# Refining a minibinder against a STAS/SEC14 domain protein

The starting design is a helical, 94-residue minibinder set against a STAS/SEC14 domain-containing protein from Actinomycetes. Every structure and effect on binding described here comes from computation, not measurement.

Target sequence: MLTTDAIAGTNIVTAAYSGSIGTEEMEHLRSTVQQVIDREGSVRLLTEFGDIEPGRIEPKAWIEDLRMTGILGDIEKMAVVAGAAWLQKWTELAGGLIPGEVETFDAGQRDEARDWLRS

Starting design: DLAGSPLFLWFFGIFIEKFDDLVEKYFSEDGQPVAREFRRKFSRALRVLRRYDDSDEDDDDSDDLEEELLELLPELPELRDELMEDFVEIIESQ

The predicted pose of the binder on its target:
């Protein structure tokens, strides 16, 4: 399941990944992000990675994930909520290399991540 | 958890132009060839994607381009995961 939400009155989009991931869900996320960018000029992202089943991801969803590279320059802030230590360490390094701000949050810190995105 | 998953690869696209600098600073001698292979294959995937997105859905080349993407994409998460293990070890040793 990939659940996408756009927070009204903001340029914040939230994406929560768990279990199996379908192509239509990825297309919906990309379309939602693009609509916010078109309206606001930039986007703030909350990406939350739960327990994903790698063998349960549709092949074409991989292509849709790669297509997200087209919006990288429009990211103002990105919060990454994940339990994986490597992702947290990599995101800390990566945060100094992109034009936007990037922060990591532990699993279960979604509310802290959302608060940071609003600041 | 992203281990073994092709998701979030787009985030690594941020580093394509800076990847060589990162390789020397943050990866071991054993990890550097893997990092360069990841960069090469990721860059190729992006070029193929651009062509695929420019193709007509009725174009004979569209199916070939999609097939090429699906052949490249499974290798990227394996290389990423190997790099990240090397990266974490280096960072934690500092």
């Amino acid at each position: 399941m990939l659940t996408t939400d756009a927070i009204a009155g903001t340029n914040i989009v939230t994406a929560a990944y768990s279990g199996s991931i379908g192509t239509e869900e990825m297309e919906h996320l990309r379309s939602t992000v693009q609509q916010v960018i078109d309206r606001e000029g930039s986007v703030r992202l909350l990406t939350e990675f739960g327990d994903i089943e790698p063998g349960r991801i549709e092949p074409k969803a991989w292509i849709e994930d790669l297509r997200m590279t087209g919006i990288l320059g429009d990211i103002e802030k990105m919060a990454v909520v994940a339990g994986a230590a490597w992702l947290q360490k990599w995101t800390e390094l990566a945060g100094g290399l992109i034009p936007g701000e990037v922060e990591t949050f532990d699993a279960g810190q979604r509310d802290e991540a959302r608060d940071w995105l609003r600041s | 958890d992203l281990a073994g998953s092709p998701l979030f690869l787009w985030f690594f696209g941020i580093f394509i132009e800076k990847f060589d600098d990162l390789v020397e600073k943050y990866f071991s001698e054993d990890g550097q060839p893997v990092a360069r292979e990841f960069r090469r294959k990721f860059s190729r995937a992006l070029r193929v994607l651009r062509r695929y997105d420019d193709s007509d859905e009725d174009d004979d080349d569209s199916d070939d381009l999609e097939e090429e993407l699906l052949e490249l994409l499974p290798e990227l998460p394996e290389l990423r995961d190997e790099l990240m293990e090397d990266f974490v070890e280096i960072i934690e040793s500092q």

The binder's first helix lies between two helical stretches of the target. Binder Trp10 faces target Asp65, Met68 and Thr69, while binder Phe11, Phe12 and Phe15 gather around target Trp90. Helix 2 meets target Leu93, helix 3 covers target Leu66, and helix 4 runs from target Pro59 and Ile63 across to Trp86. Salt bridges accompany this largely hydrophobic interface, linking binder Asp53 to target Arg67 and binder Glu66 to target Lys60.

## 1. G4E/I14Y/F15V

With G4E/I14Y/F15V, predicted affinity increases, and this variant becomes the best design so far. Binder Tyr14 keeps the isoleucine's contact with target Leu72 and also reaches Ile98. Binder Val15 stays on target Trp90 and Ala94 but lets go of Leu97, while binder Glu4 only grazes the target. A larger side chain beside a smaller one may fit this hydrophobic patch better, even though binder Trp10 loses its hydrogen bond to target Asp65.

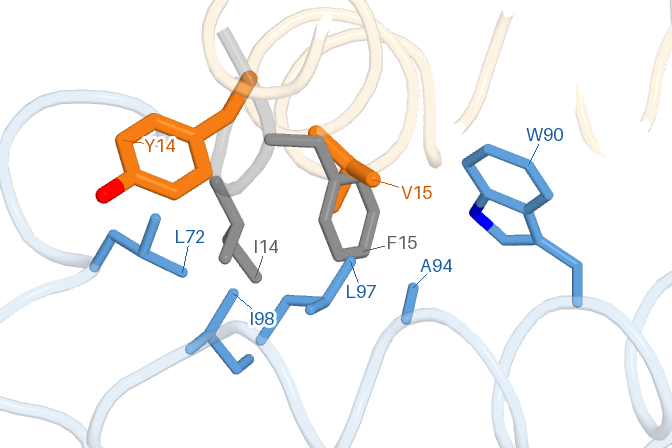
F15V and I14Y beside target Leu72, Trp90, Ala94, Leu97 and Ile98, with old side chains gray, new ones orange and target residues blue. Dashes in these pictures mark polar contacts in a single prediction; only those that persist from model to model count as bonds in the text.

## 2. F19Y/L22Y/Y52W

F19Y/L22Y/Y52W is a much poorer predicted binder than the best design so far. Beforehand, binder Phe19 rests on target Leu97, binder Leu22 lies on target Trp90 and Leu93, and binder Tyr52 just brushes target Arg67. The variant cannot be placed reliably, so it is only an inference that the added hydroxyls suit the nonpolar patch badly.

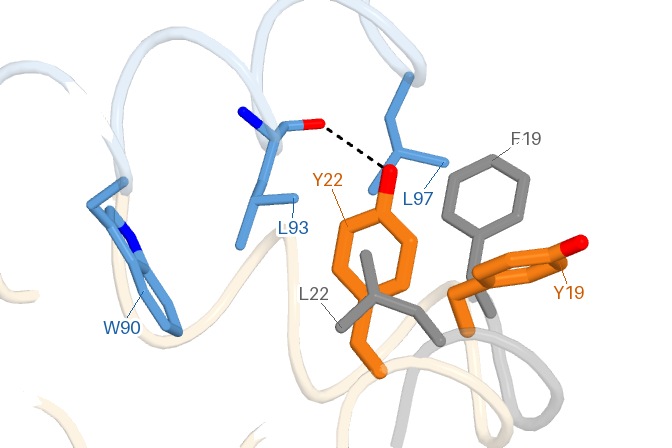
L22Y and F19Y near target Trp90, Leu93 and Leu97.

## 3. F11A/L69V/L73M/E92Q

Predicted affinity decreases sharply with F11A/L69V/L73M/E92Q, and no trustworthy complex emerges. Alanine removes the ring that binder Phe11 sets among target Met78, Trp90, Ala94 and Ile98, a plausible cause. However, binder Leu69 and Leu73, which cover target Ile63, change too, so the loss cannot be assigned to position 11 alone.

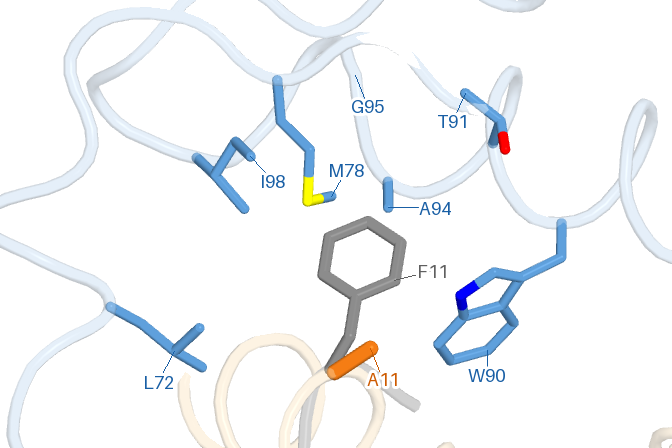
F11A amid target Met78, Trp90, Ala94, Ile98 and their neighbors.

## 4. F8Y/V15M/L22S/E66Q

The F8Y/V15M/L22S/E66Q variant is predicted to bind more weakly, and its position on the target is uncertain. Serine removes most of the hydrophobic surface that binder Leu22 offers target Trp90 and Leu93, and glutamine lacks the charge that pairs binder Glu66 with target Lys60. Either could matter, as could the longer binder Met15 or the hydroxyl added where binder Phe8 meets target Phe49 and Leu87.

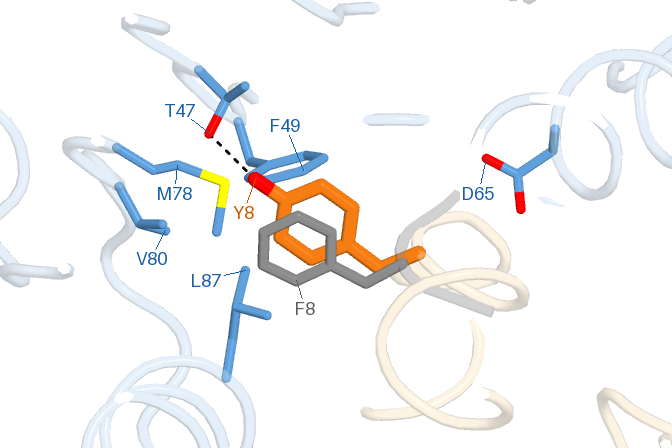
F8Y with target residues including Phe49, Asp65 and Leu87.

## 5. D1G/S62A/D64A/P77V

D1G/S62A/D64A/P77V is predicted to be helpful and is carried forward. Of these binder positions, only 77 steadily touches the target, lying against its Trp62 as either proline or valine. Elsewhere, binder Val15 gains target Leu97 and binder Phe87 gains target Trp86, while other contacts lapse. The contacts offer no clear explanation; removing a proline and adding alanines may simply make helix 4 more regular.

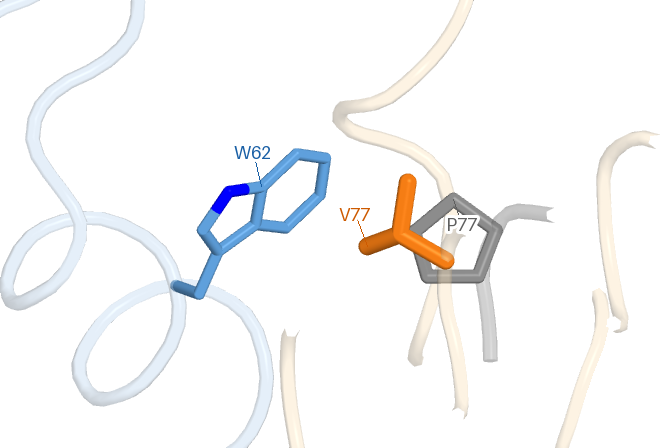
P77V next to target Trp62.

## 6. F12Y/A45M/L70M/V88F

Predicted affinity decreases with F12Y/A45M/L70M/V88F. Binder Leu70 sits against target Pro59, Lys60 and Ile63, whereas methionine only skims them. Binder Met45 engages target Leu66, but binder Leu46 loses it, and binder Tyr12 and Phe88 keep the same partners as before. Looser packing at position 70 may contribute, along with the withdrawal of binder Val15 and Phe19 from target Leu97.

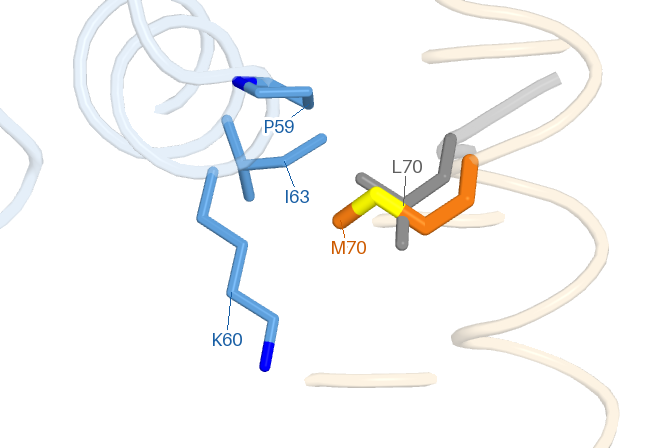
L70M beside target Pro59, Lys60 and Ile63.

## 7. F19L/L70T

F19L/L70T gives a poorer predicted binder. Binder Leu19 retains target Leu97 and adds Leu93, but binder Thr70 keeps only target Pro59, giving up Lys60 and Ile63. Together with the methionine variant, this suggests that leucine's size and shape suit position 70, although neither replacement is tested alone.

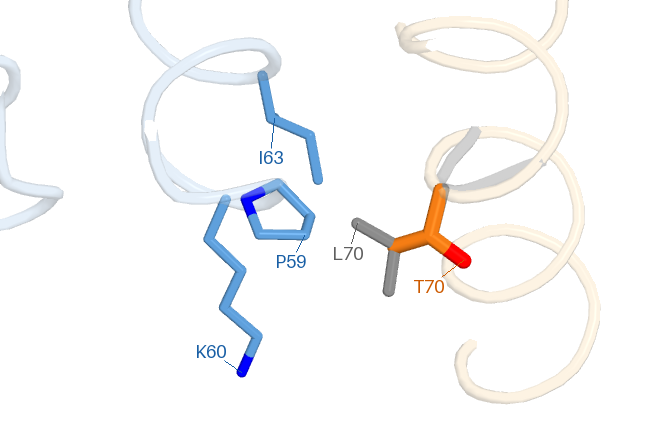
L70T beside target Pro59, Lys60 and Ile63.

## 8. P6A/M84V

P6A/M84V is predicted to bind more tightly and becomes the best design so far. Binder Ala6 gives up most of the proline's contact with target Ile52 and Ile57, while binder Val84 stays on target Trp86. The gains lie elsewhere: binder Lys18, Phe19 and Ile91 now reach target Leu97, Leu93 and Trp86, respectively. The smaller side chains may let the binder settle differently against that target helix.

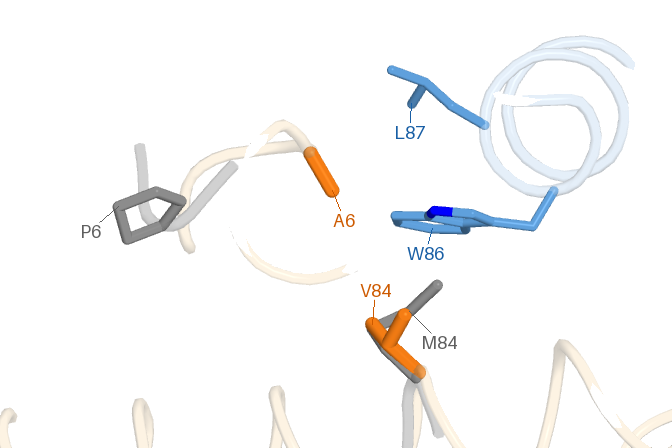
P6A and M84V near target Trp86 and Leu87, with the old binder laid onto the new pose.

## 9. L46A/V84R

The pair L46A/V84R is predicted to be harmful. Binder Leu46 spans target Leu66 and Thr69, but alanine scarcely reaches Leu66. Binder Arg84 still lies on target Trp86, though binder Ile91 loses that contact. Both the missing hydrophobic bulk and the new charge are reasonable suspects.

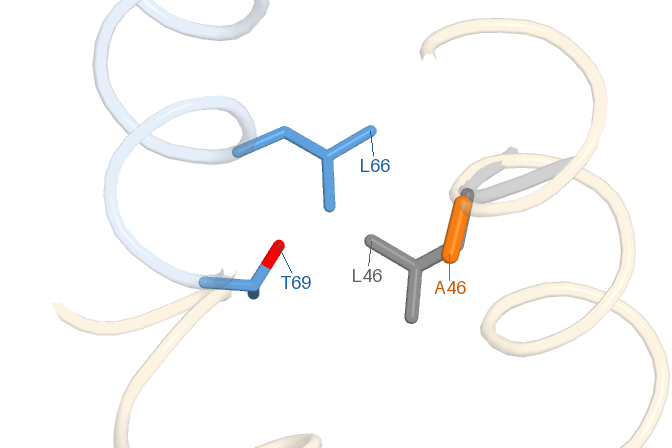
L46A facing target Leu66 and Thr69.

## 10. L2P/F8S/W10A/V88A

L2P/F8S/W10A/V88A is a better predicted binder, and all four substitutions are kept. Binder Ser8 trades the phenylalanine's packing against target Tyr17 and Phe49 for a hydrogen bond to target Asp65. Binder Ala10 preserves the backbone hydrogen bond to that aspartate and stays on target Met68 and Thr69, gaining Leu66 while losing Leu72 and Ile75. Binder Pro2 makes only glancing contact, and binder Ala88 remains on target Trp86.

A helix begins with free backbone NH groups, which are natural partners for a carboxylate. Small residues here may let helix 1 seat more snugly on target Asp65, with the serine reinforcing the arrangement.

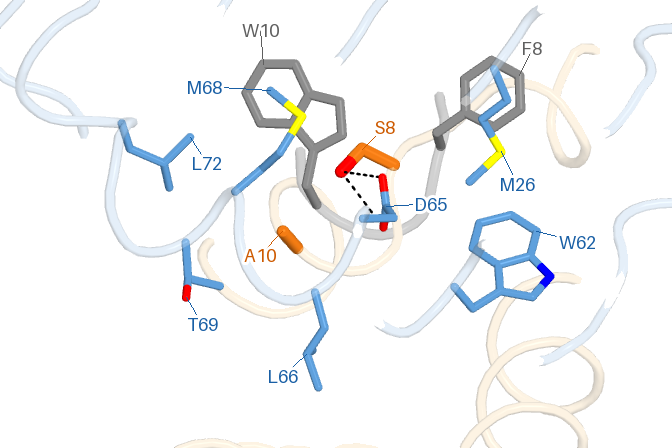
W10A and F8S with target residues including Asp65, Leu66, Met68 and Thr69.

## 11. A3W/S8E/L9Q/F19D

With A3W/S8E/L9Q/F19D, predicted affinity decreases greatly. Binder positions 8 and 9 lose their hydrogen bonds to target Asp65, which would be expected to repel the new glutamate. Binder Asp19 abandons the phenylalanine's contacts with target Leu93 and Leu97, and binder position 3 shifts from target Trp86 to Pro54. Polar anchoring and hydrophobic packing appear to suffer together.

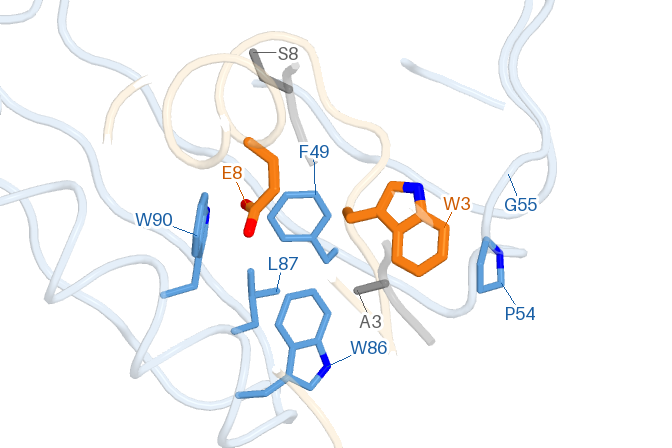
S8E and A3W with target Phe49, Pro54, Trp86 and neighbors, the old binder laid onto the new pose.

## 12. K18R/F42D

K18R/F42D is predicted to bind far more weakly, with no dependable model of the complex. In the best design so far, binder Lys18 lies along target Leu97 and binder Phe42 covers target Leu66. Arginine is a conservative replacement, so the likelier cause is exchanging an aromatic ring for a carboxylate, which is costly to bury against leucine.

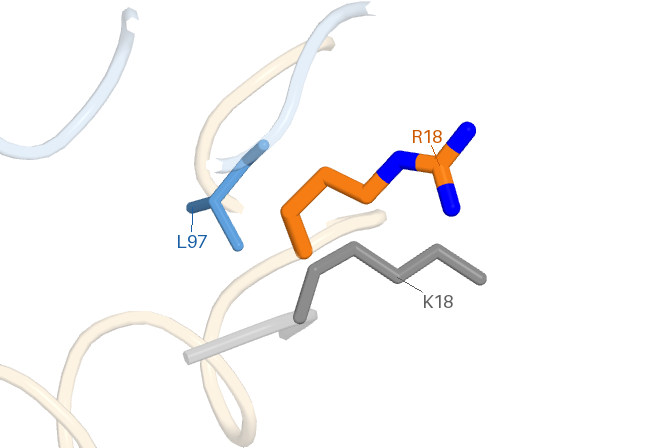
K18R beside target Leu97, with the variant laid onto the earlier design's pose.

## 13. I16T/L49D/F87L

I16T/L49D/F87L is predicted to be very harmful. Its placement is unreliable, leaving only the old contacts to reason from. Binder Ile16 touches target Trp90, binder Leu49 meets target Leu66 and Arg67, and binder Phe87 spreads over target Trp86, Lys89, Trp90 and Leu93. Each substitution removes nonpolar surface, and any attraction between the new aspartate and target Arg67 seems insufficient to compensate.

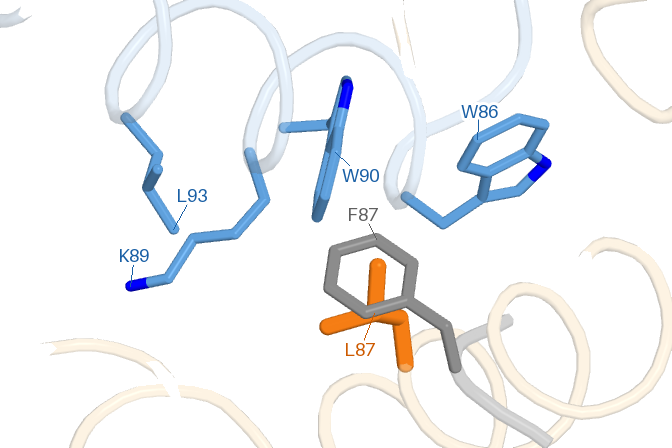
F87L among target Trp86, Lys89, Trp90 and Leu93.

## 14. K18F/L22W/L49Y

The K18F/L22W/L49Y variant is a poorer predicted binder. Binder Phe18 stays on target Leu97, binder Trp22 moves from target Trp90 to Leu93, and binder Tyr49 adds target Ile63. Meanwhile, binder Phe11 loses target Met78, and binder Tyr14 loses both target Ile98 and its hydrogen bond to the backbone of target Leu97. The bulkier rings may win outer contacts at the expense of helix 1's fit.

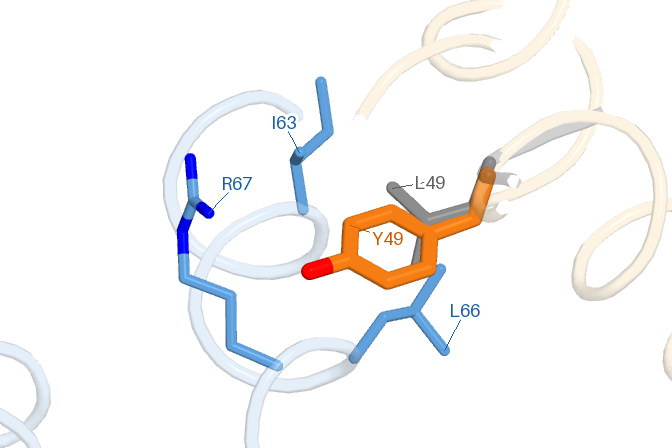
L49Y near target Ile63, Leu66 and Arg67.

## 15. Y26F/L49K/A88S

Predicted affinity decreases with Y26F/L49K/A88S. Each position keeps its partners, so the contacts do not explain the result. Possibly binder Lys49 is unfavorable beside the like charge of target Arg67, or binder Ser88 suits target Trp86 less well than alanine does.

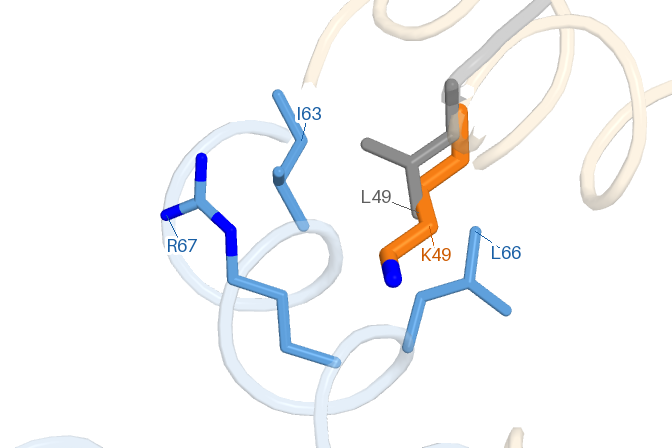
L49K near target Ile63, Leu66 and Arg67.

## 16. F12L/V15A/L46Y/D53E

F12L/V15A/L46Y/D53E is predicted to bind much more weakly. Binder Ala15 loses the valine's contact with target Trp90 and only brushes Ala94 and Leu97. The other substituted positions keep their partners, including the salt bridge to target Arg67, but binder Ala10 loses its backbone hydrogen bond to target Asp65. Too little bulk at binder position 15 and too much at 46 may together unseat helix 1.

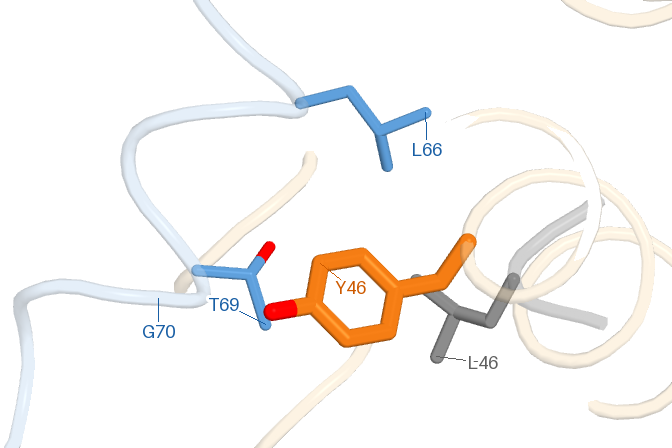
L46Y facing target Leu66, Thr69 and Gly70.

## The final design and what the target wants

The best design overall is variant 10, which also carries the substitutions of variants 1, 5 and 8. It is a far better predicted binder than the starting design, and its interface is modelled with confidence.

Final design: GPAESALSLAFFGYVIEKFDDLVEKYFSEDGQPVAREFRRKFSRALRVLRRYDDSDEDDDDADALEEELLELLPELVELRDELVEDFAEIIESQ

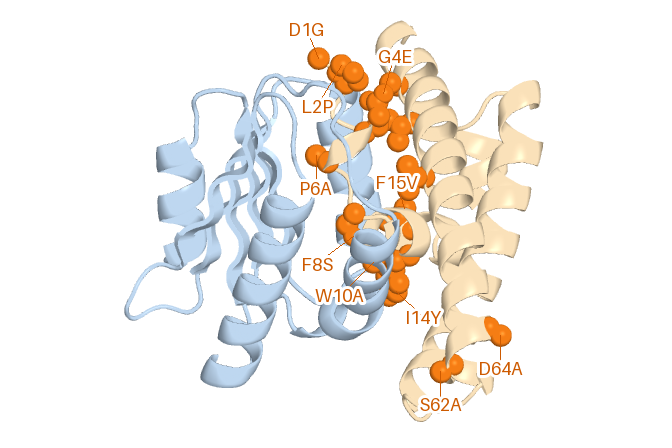
The whole final complex, with the target pale blue, the binder pale orange and side chains that differ from the start as orange spheres.

Because substitutions always come in groups, preferences at single positions remain inferences. The predictions favor a helix that starts on target Asp65, held by the backbone of binder Leu9 and Ala10 and by a small hydrogen-bonding residue, Ser8. Further along, they favor binder Phe11 and Tyr14 against target Ile98, with a medium-sized valine at binder position 15.

The target's Trp86, Trp90, Leu93 and Leu97 call for hydrophobic cover, supplied by binder Phe12, Ile16, Phe19, Leu22 and Phe87, with compact nonpolar residues at 84 and 88. On the other side, binder Phe42, Leu46 and Leu49 surround target Leu66, while binder Leu69, Leu70, Leu73 and Val77 line the target from Pro59 to Ile63. Acidic residues at binder positions 53 and 66 pair with target Arg67 and Lys60.

The predictions disfavor an acid at binder position 8, charges at the hydrophobic positions 19, 42 and 49, alanine at 11, 15 or 46, and large rings at 22, 46 or 49. Overall, they favor a well-seated first helix flanked by closely fitting nonpolar side chains.